Designing a minibinder against a Streptococcus iniae heavy-metal-associated domain

Our target was the heavy-metal-associated domain-containing protein from Streptococcus iniae.

Target sequence: MEKIYTISGMKCQGCAQNVKDKLEAVPGVKRVRVDLDNKQVFVQGFIWEPLLKRALASSKFSLTKYQDH

Starting binder sequence: SAAELLAETASIIKATDLNLAYYRKTLRARGVSEREIERNFAAARSATRELKRKYEELERRPSERTMREIRRLIRKVDRKARRLERWYYRVVN

The predicted pose of the binder on its target:
């Protein structure tokens, strides 16, 4: 299962790697792919959104669910 | 492989247990009774306990039969988790 999230504050490749590292450490997460241009992350695994948000809580990054309307 | 499935299953169990604790904290803060919380958590907790028992069985004695049962139970946990998630967000939003 894969879910897409928008990440605010992710402006450079160093930021993208930092976000990837933080999210991949979350229990249930199998793999994270980052699309820096669209400021999106693609998270594969057994995903609980609150755990992802908690992983970024002490950082400048914030996570919202991707919505395309 | 059995090793890959064990790692994945352990991660799922841990993630689910952590998130249920997080949900409970928020629900208590919103004044939801322990009885209502338990009523809505029961199916996901039961499925997760069943998955944990099979995880321990595979850990002791790898077998294809047990691996198939674990994959079935992961799907069951997912169904119960998504039902619980829908209820949770109806209550807290």
């Amino acid at each position: 299962m894969e879910k897409i999230y928008t990440i605010s504050g992710m402006k450079c490749q160093g930021c993208a790697q930092n976000v990837k590292d933080k999210l991949e450490a979350v229990p249930g997460v199998k793999r994270v792919r980052v699309d820096l241009d669209n400021k999106q992350v693609f998270v594969q695994g057994f995903i609980w959104e609150p755990l992802l948000k908690r992983a970024l809580a002490s950082s400048k990054f914030s996570l919202t669910k991707y919505q395309d309307h | 492989s059995a090793a890959e499935l064990l790692a994945e299953t352990a991660s799922i169990i841990k993630a689910t247990d952590l998130n249920l604790a997080y949900y409970r904290k928020t629900l208590r803060a919103r004044g939801v009774s322990e009885r209502e919380i338990e009523r809505n958590f029961a199916a996901a907790r039961s499925a997760t306990r069943e998955l944990k028992r099979k995880y321990e069985e595979l850990e002791r004695r790898p077998s294809e039969r047990t691996m198939r049962e674990i994959r079935r139970l992961i799907r069951k946990v997912d169904r119960k988790a998504r039902r619980l998630e829908r209820w949770y967000y109806r209550v807290v939003n």

The structures and binding effects described here all came from computational prediction rather than measurement.

We began with p.Tyr22Leu, in the binder's first helix, and it was a predicted improvement for binding. The tyrosine had rested against Arg54 of the target. Leucine kept that contact and added Pro50, on the same target helix. A compact, branched hydrocarbon probably fitted against the proline ring more easily than a long aromatic side chain did. This variant became the current lead.

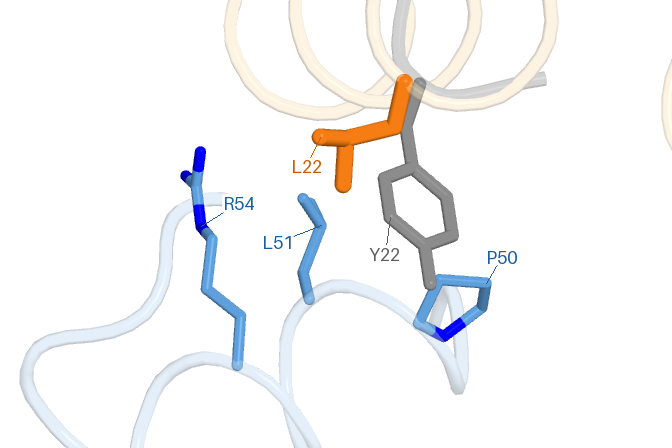
Binder mutation p.Tyr22Leu beside target Pro50, Leu51 and Arg54, with the old side chain in gray, the new one in orange and the target's residues in blue. Here and below, any dashes link polar atoms that lie close in one sampled model; the text follows the consensus of the predictions, so the two can differ.

Next came p.Ala15Phe, also in helix 1, and predicted affinity for the target was sharply reduced. Alanine had sat against Pro27 in a target loop, whereas the phenylalanine variant could not be placed on the target with confidence. The likely reading was that a space suited to a methyl group had no room for a ring. We kept the alanine.

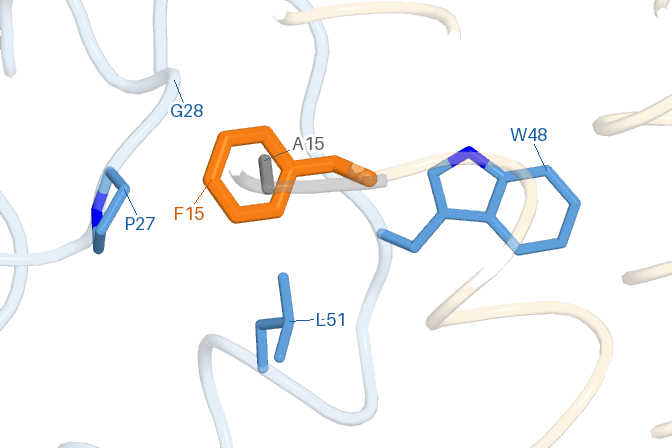
Binder mutation p.Ala15Phe, with target Pro27, Gly28, Trp48 and Leu51.

Following p.Ile12Glu + p.Ala81Leu, in helices 1 and 3, the modelled complex was far less stable. In the current lead, Ile12 lay against the target's Phe46 and Ala81 against its Trp48. The variant gave no reliable binding arrangement. Putting a charge beside one aromatic ring could have been costly, and so could crowding the other, but the pair did not tell us which mattered. Both were dropped.

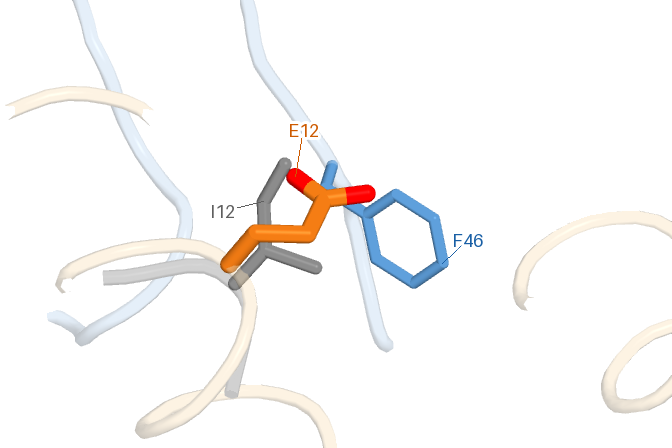
Binder mutation p.Ile12Glu near target Phe46, with the variant overlaid on the earlier design's pose.

The interaction made by the p.Leu22Gln variant was predicted to lose a great deal of strength against the current lead. Where leucine had nestled against target Pro50 and Arg54, glutamine only grazed those residues and Leu51. A new contact between binder Glu85 and target Trp48 did not make up the difference. This suggested that position 22 needed a nonpolar surface that a polar amide could not supply, and leucine stayed.

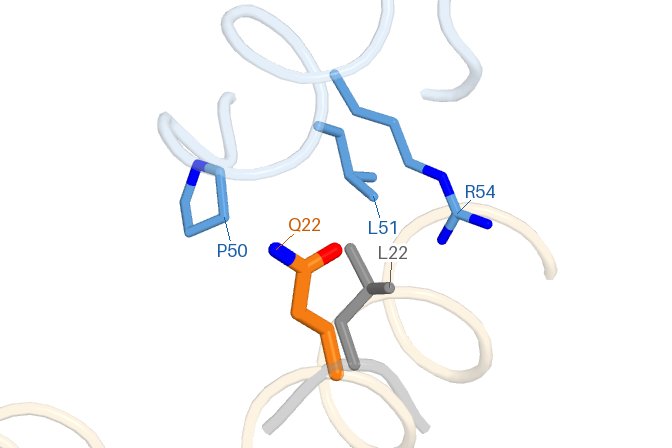
Binder mutation p.Leu22Gln, with target Pro50, Leu51 and Arg54.

With p.Glu8His, early in helix 1, predicted binding held about level. Glutamate had only brushed Lys30, on a target strand, and histidine settled against it more fully. The closer contact brought no clear benefit, perhaps because a flexible lysine at the rim of the site had little to offer. The current lead stood.

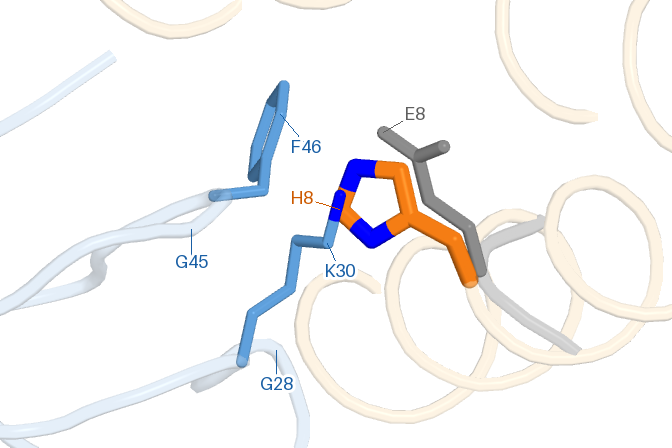
Binder mutation p.Glu8His, with target Gly28, Lys30, Gly45 and Phe46.

Introduced into helix 3, p.Asp78Phe was a setback for predicted binding. Aspartate had already leaned on target Phe46, and phenylalanine kept that contact while also reaching target Met1. That sounds like a good hydrophobic match, so the contacts did not explain the loss. We retained the aspartate.

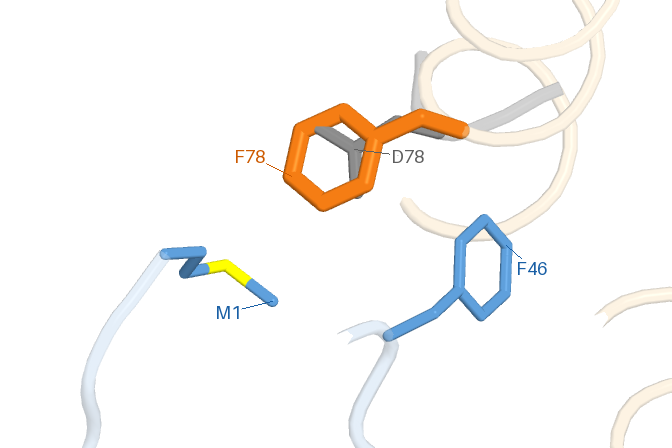
Binder mutation p.Asp78Phe, with target Met1 and Phe46.

After p.Ser11Gly + p.Val77Leu, in helices 1 and 3, computed affinity improved. Serine had formed a hydrogen bond to the backbone of target Gly28, while glycine only skimmed Pro27 and Gly28. Leucine at 77 lay against target Phe46, as valine had. Elsewhere, binder Tyr23 gained a contact with target Pro50 and binder Ala81 with Phe46, while binder Leu18 came away from Pro27.

The binder seemed to have settled a little differently. Removing the serine side chain may have allowed that, or the longer leucine may have suited the Phe46 ring better, but neither mutation was tested alone. Both were carried forward in the new current lead.

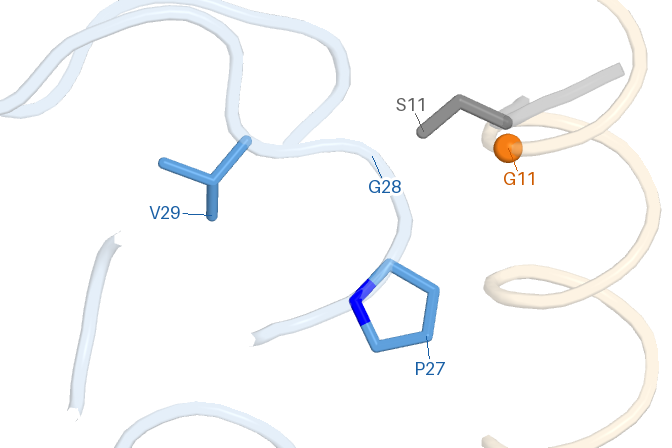
Binder mutation p.Ser11Gly, with target Pro27, Gly28 and Val29.

Following p.Asp78Arg, the modelled complex was about equally stable. Arginine preserved the contact with target Phe46 and added a hydrogen bond to the backbone of target Gly45. So this position tolerated either charge, although it had fared worse with phenylalanine. We could infer that it was a partly exposed spot, comfortable with a polar side chain, where a new hydrogen bond merely replaced one to water. The mutation was not adopted.

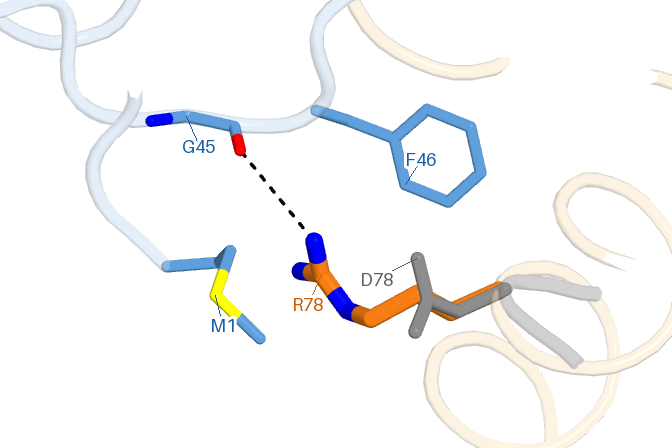
Binder mutation p.Asp78Arg, with target Met1, Gly45 and Phe46.

The variant carrying p.Lys14Asp + p.Asn19Met, both in helix 1, was predicted to bind much more weakly than the current lead. Lysine had lain along target Pro27, which the short aspartate hardly reached. Methionine met the same target residues as asparagine, namely Trp48, Pro50 and Leu51. Around it, however, binder Thr16 lost its hydrogen bond to Trp48, and binder Leu22 and Tyr23 both left Pro50. A longer side chain at 19 may have propped the helix away, or losing the lysine may have loosened it. We kept neither mutation.

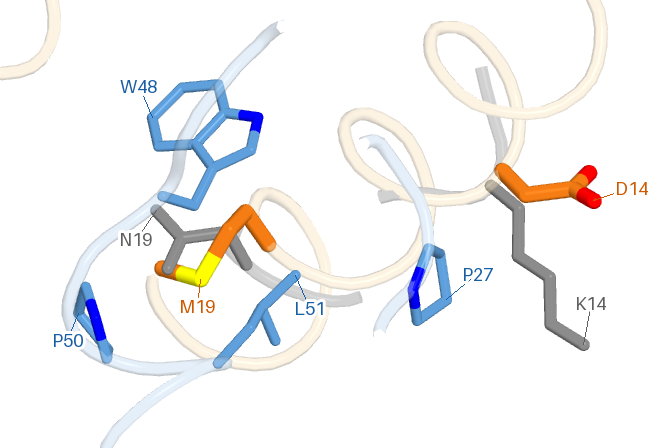
Binder mutations p.Asn19Met + p.Lys14Asp, with target Pro27, Trp48, Pro50 and Leu51.

Binding with p.Lys25Glu was predicted to hold. Neither side chain at this helix 1 position made lasting contact with the target, which probably explained why reversing the charge mattered so little. The current lead kept its lysine.

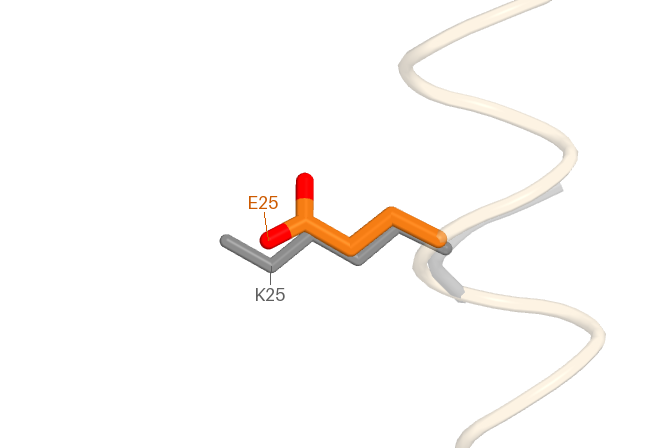
Binder mutation p.Lys25Glu, with no target residue near enough to be drawn.

Introduced together, p.Lys14Asp + p.Leu22Pro were a major setback for predicted binding. Lys14 and Leu22 had rested on target Pro27 and Pro50, respectively, and without them no dependable complex emerged. Proline lacks the backbone hydrogen that a helix needs, making it a natural suspect. But the aspartate had now appeared in two much weaker variants and never alone, so it could not be cleared. Both mutations were discarded.

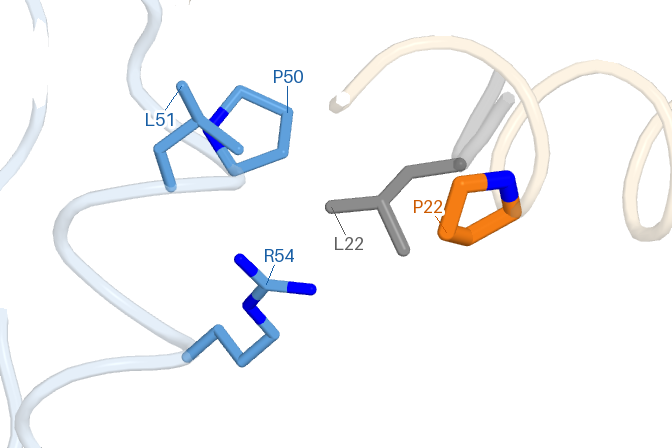
Binder mutation p.Leu22Pro near target Pro50, Leu51 and Arg54, with the variant overlaid on the earlier design's pose.

After p.Glu8Asp + p.Ile74Val, in helices 1 and 3, predicted affinity was essentially unchanged. Aspartate packed against target Lys30 and formed a salt bridge with it, where glutamate had made only glancing contact. Valine closed up against target Phe46, which isoleucine had scarcely met. As with histidine at position 8, engaging Lys30 came with no clear gain, and exposed salt bridges are often worth little in water. We stayed with the current lead.

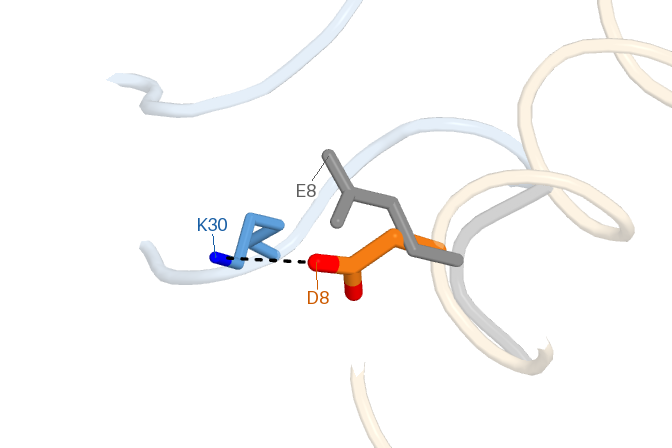
Binder mutation p.Glu8Asp, with target Lys30.

Following p.Ile74Ser + p.Leu77Ile, both in helix 3, the modelled complex was much less stable. Serine gave up the faint contact that Ile74 had made with target Phe46, while isoleucine at 77 still touched the ring. Yet binder Asp78 and Ala81 both lost Phe46, and binder Tyr23 lost target Pro50. A salt bridge between binder Glu8 and target Lys30 did not compensate. Either the polar serine or isoleucine's branching close to the backbone could have changed how helix 3 was seated. Neither was retained.

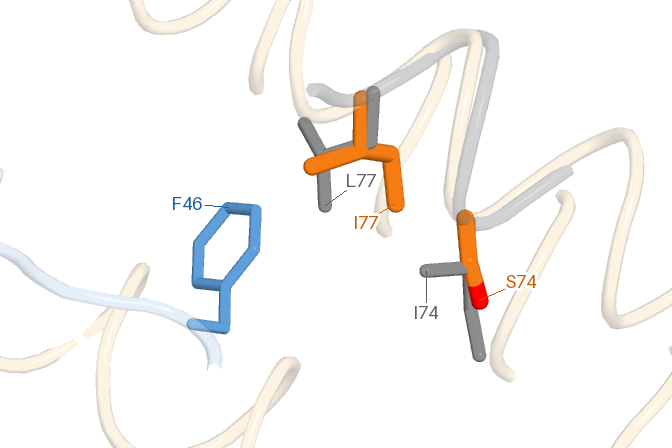
Binder mutations p.Leu77Ile + p.Ile74Ser, with target Phe46.

The interaction made by the p.Leu18Trp + p.Asn19Val variant was predicted to fall far short of the current lead in strength. At 18, leucine had touched target Leu51, and tryptophan spread to Pro50 and Arg54 as well. Valine kept asparagine's target partners, Trp48, Pro50 and Leu51. Further along helix 1, Ala15 gained target Leu51, Ile12 gained target Gly28, and Glu8 formed a salt bridge with target Lys30. However, binder Lys14 and Ala15 both lost Pro27. The bulky tryptophan may have shifted the helix off that proline, though valine could also have been responsible. We set both aside.

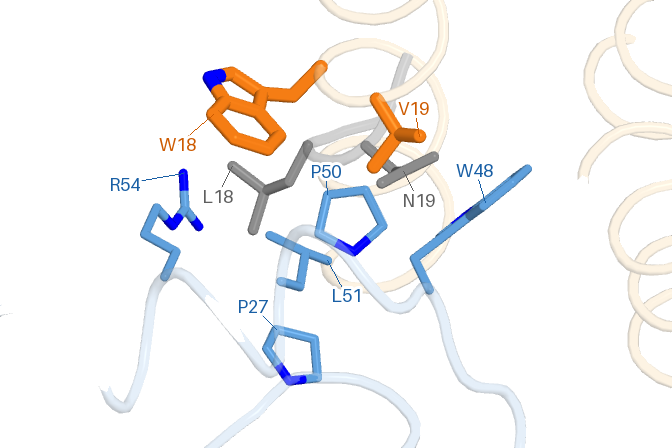
Binder mutations p.Asn19Val + p.Leu18Trp, with target Pro27, Trp48, Pro50, Leu51 and Arg54.

With p.Glu8Ala + p.Thr16Ile, both in helix 1, predicted binding worsened greatly. Glu8 had been only just in touch with target Lys30, whereas Thr16 both packed against target Trp48 and formed a hydrogen bond with it. The variant yielded no trustworthy placement on the target. Since position 8 had tolerated other substitutions, losing threonine's hydroxyl to a bulkier, nonpolar side chain was the likelier cause, although this step did not isolate it. The current lead stood.

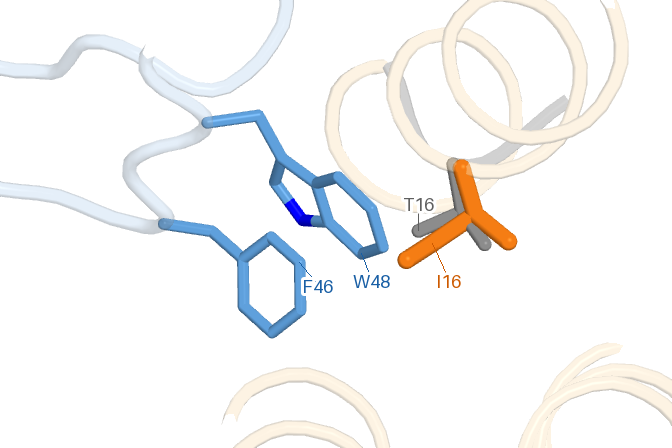
Binder mutation p.Thr16Ile, with target Phe46 and Trp48.

On its own, p.Leu18Ile was a roughly neutral change for predicted binding. Isoleucine lay against target Leu51 as leucine had. Binder Glu8 moved against target Lys30, while binder Leu22 slipped off target Pro50. Position 18 apparently accepted either hydrocarbon of this size, and we kept leucine.

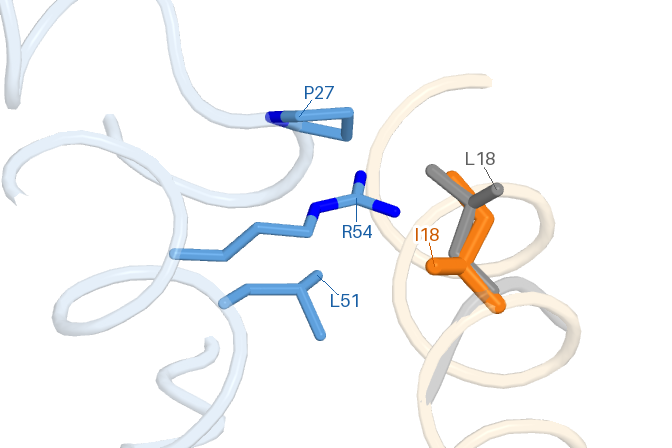
Binder mutation p.Leu18Ile, with target Pro27, Leu51 and Arg54.

The best design overall therefore carried p.Ser11Gly + p.Tyr22Leu + p.Val77Leu. It was predicted to bind far better than the starting binder, with a confidently modelled interface.

Final binder sequence: SAAELLAETAGIIKATDLNLALYRKTLRARGVSEREIERNFAAARSATRELKRKYEELERRPSERTMREIRRLIRKLDRKARRLERWYYRVVN

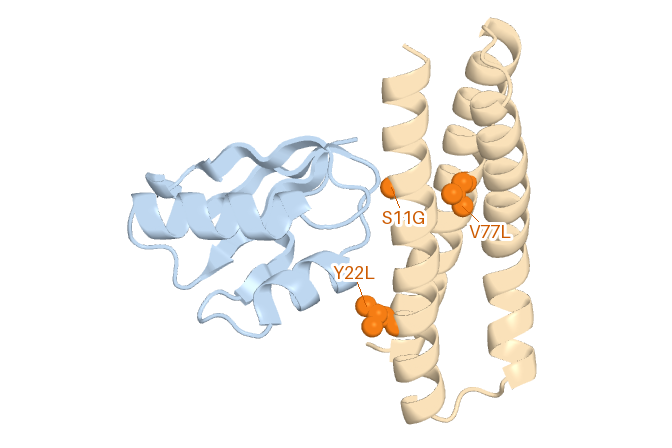
The whole final complex, with the target in pale blue, the binder in pale orange and the side chains that differ from the start as orange spheres.

So what did this target want? The predictions favored a close, mostly nonpolar fit over its Pro27, Phe46, Trp48, Pro50 and Leu51. Around Phe46 they favored binder Ile12, Leu77 and a small Ala81, with a polar residue, aspartate or arginine, at 78. Leu77 earned its place only together with Gly11. Target Trp48 was held by binder Asn19, Tyr23 and Ala81, and by Thr16 with its hydrogen bond. Against Pro27, the preferred residues were a small alanine at 15 and a long lysine at 14. On the target helix, the predictions favored leucine at 22, joining Asn19 and Tyr23 on Pro50, and leucine or isoleucine at 18 for Leu51.

The clearest things to avoid were phenylalanine at 15 or 78 and glutamine at 22. The predictions also argued against a helix-breaking proline at 22 and against replacing Ile12, Lys14, Thr16, Asn19 or Ala81, though that evidence came only from paired mutations. Reaching for target Lys30 or Gly45 brought no clear gain. What the predictions favored was a set of side chains sized to keep both binder helices seated on the target's aromatic rings and prolines.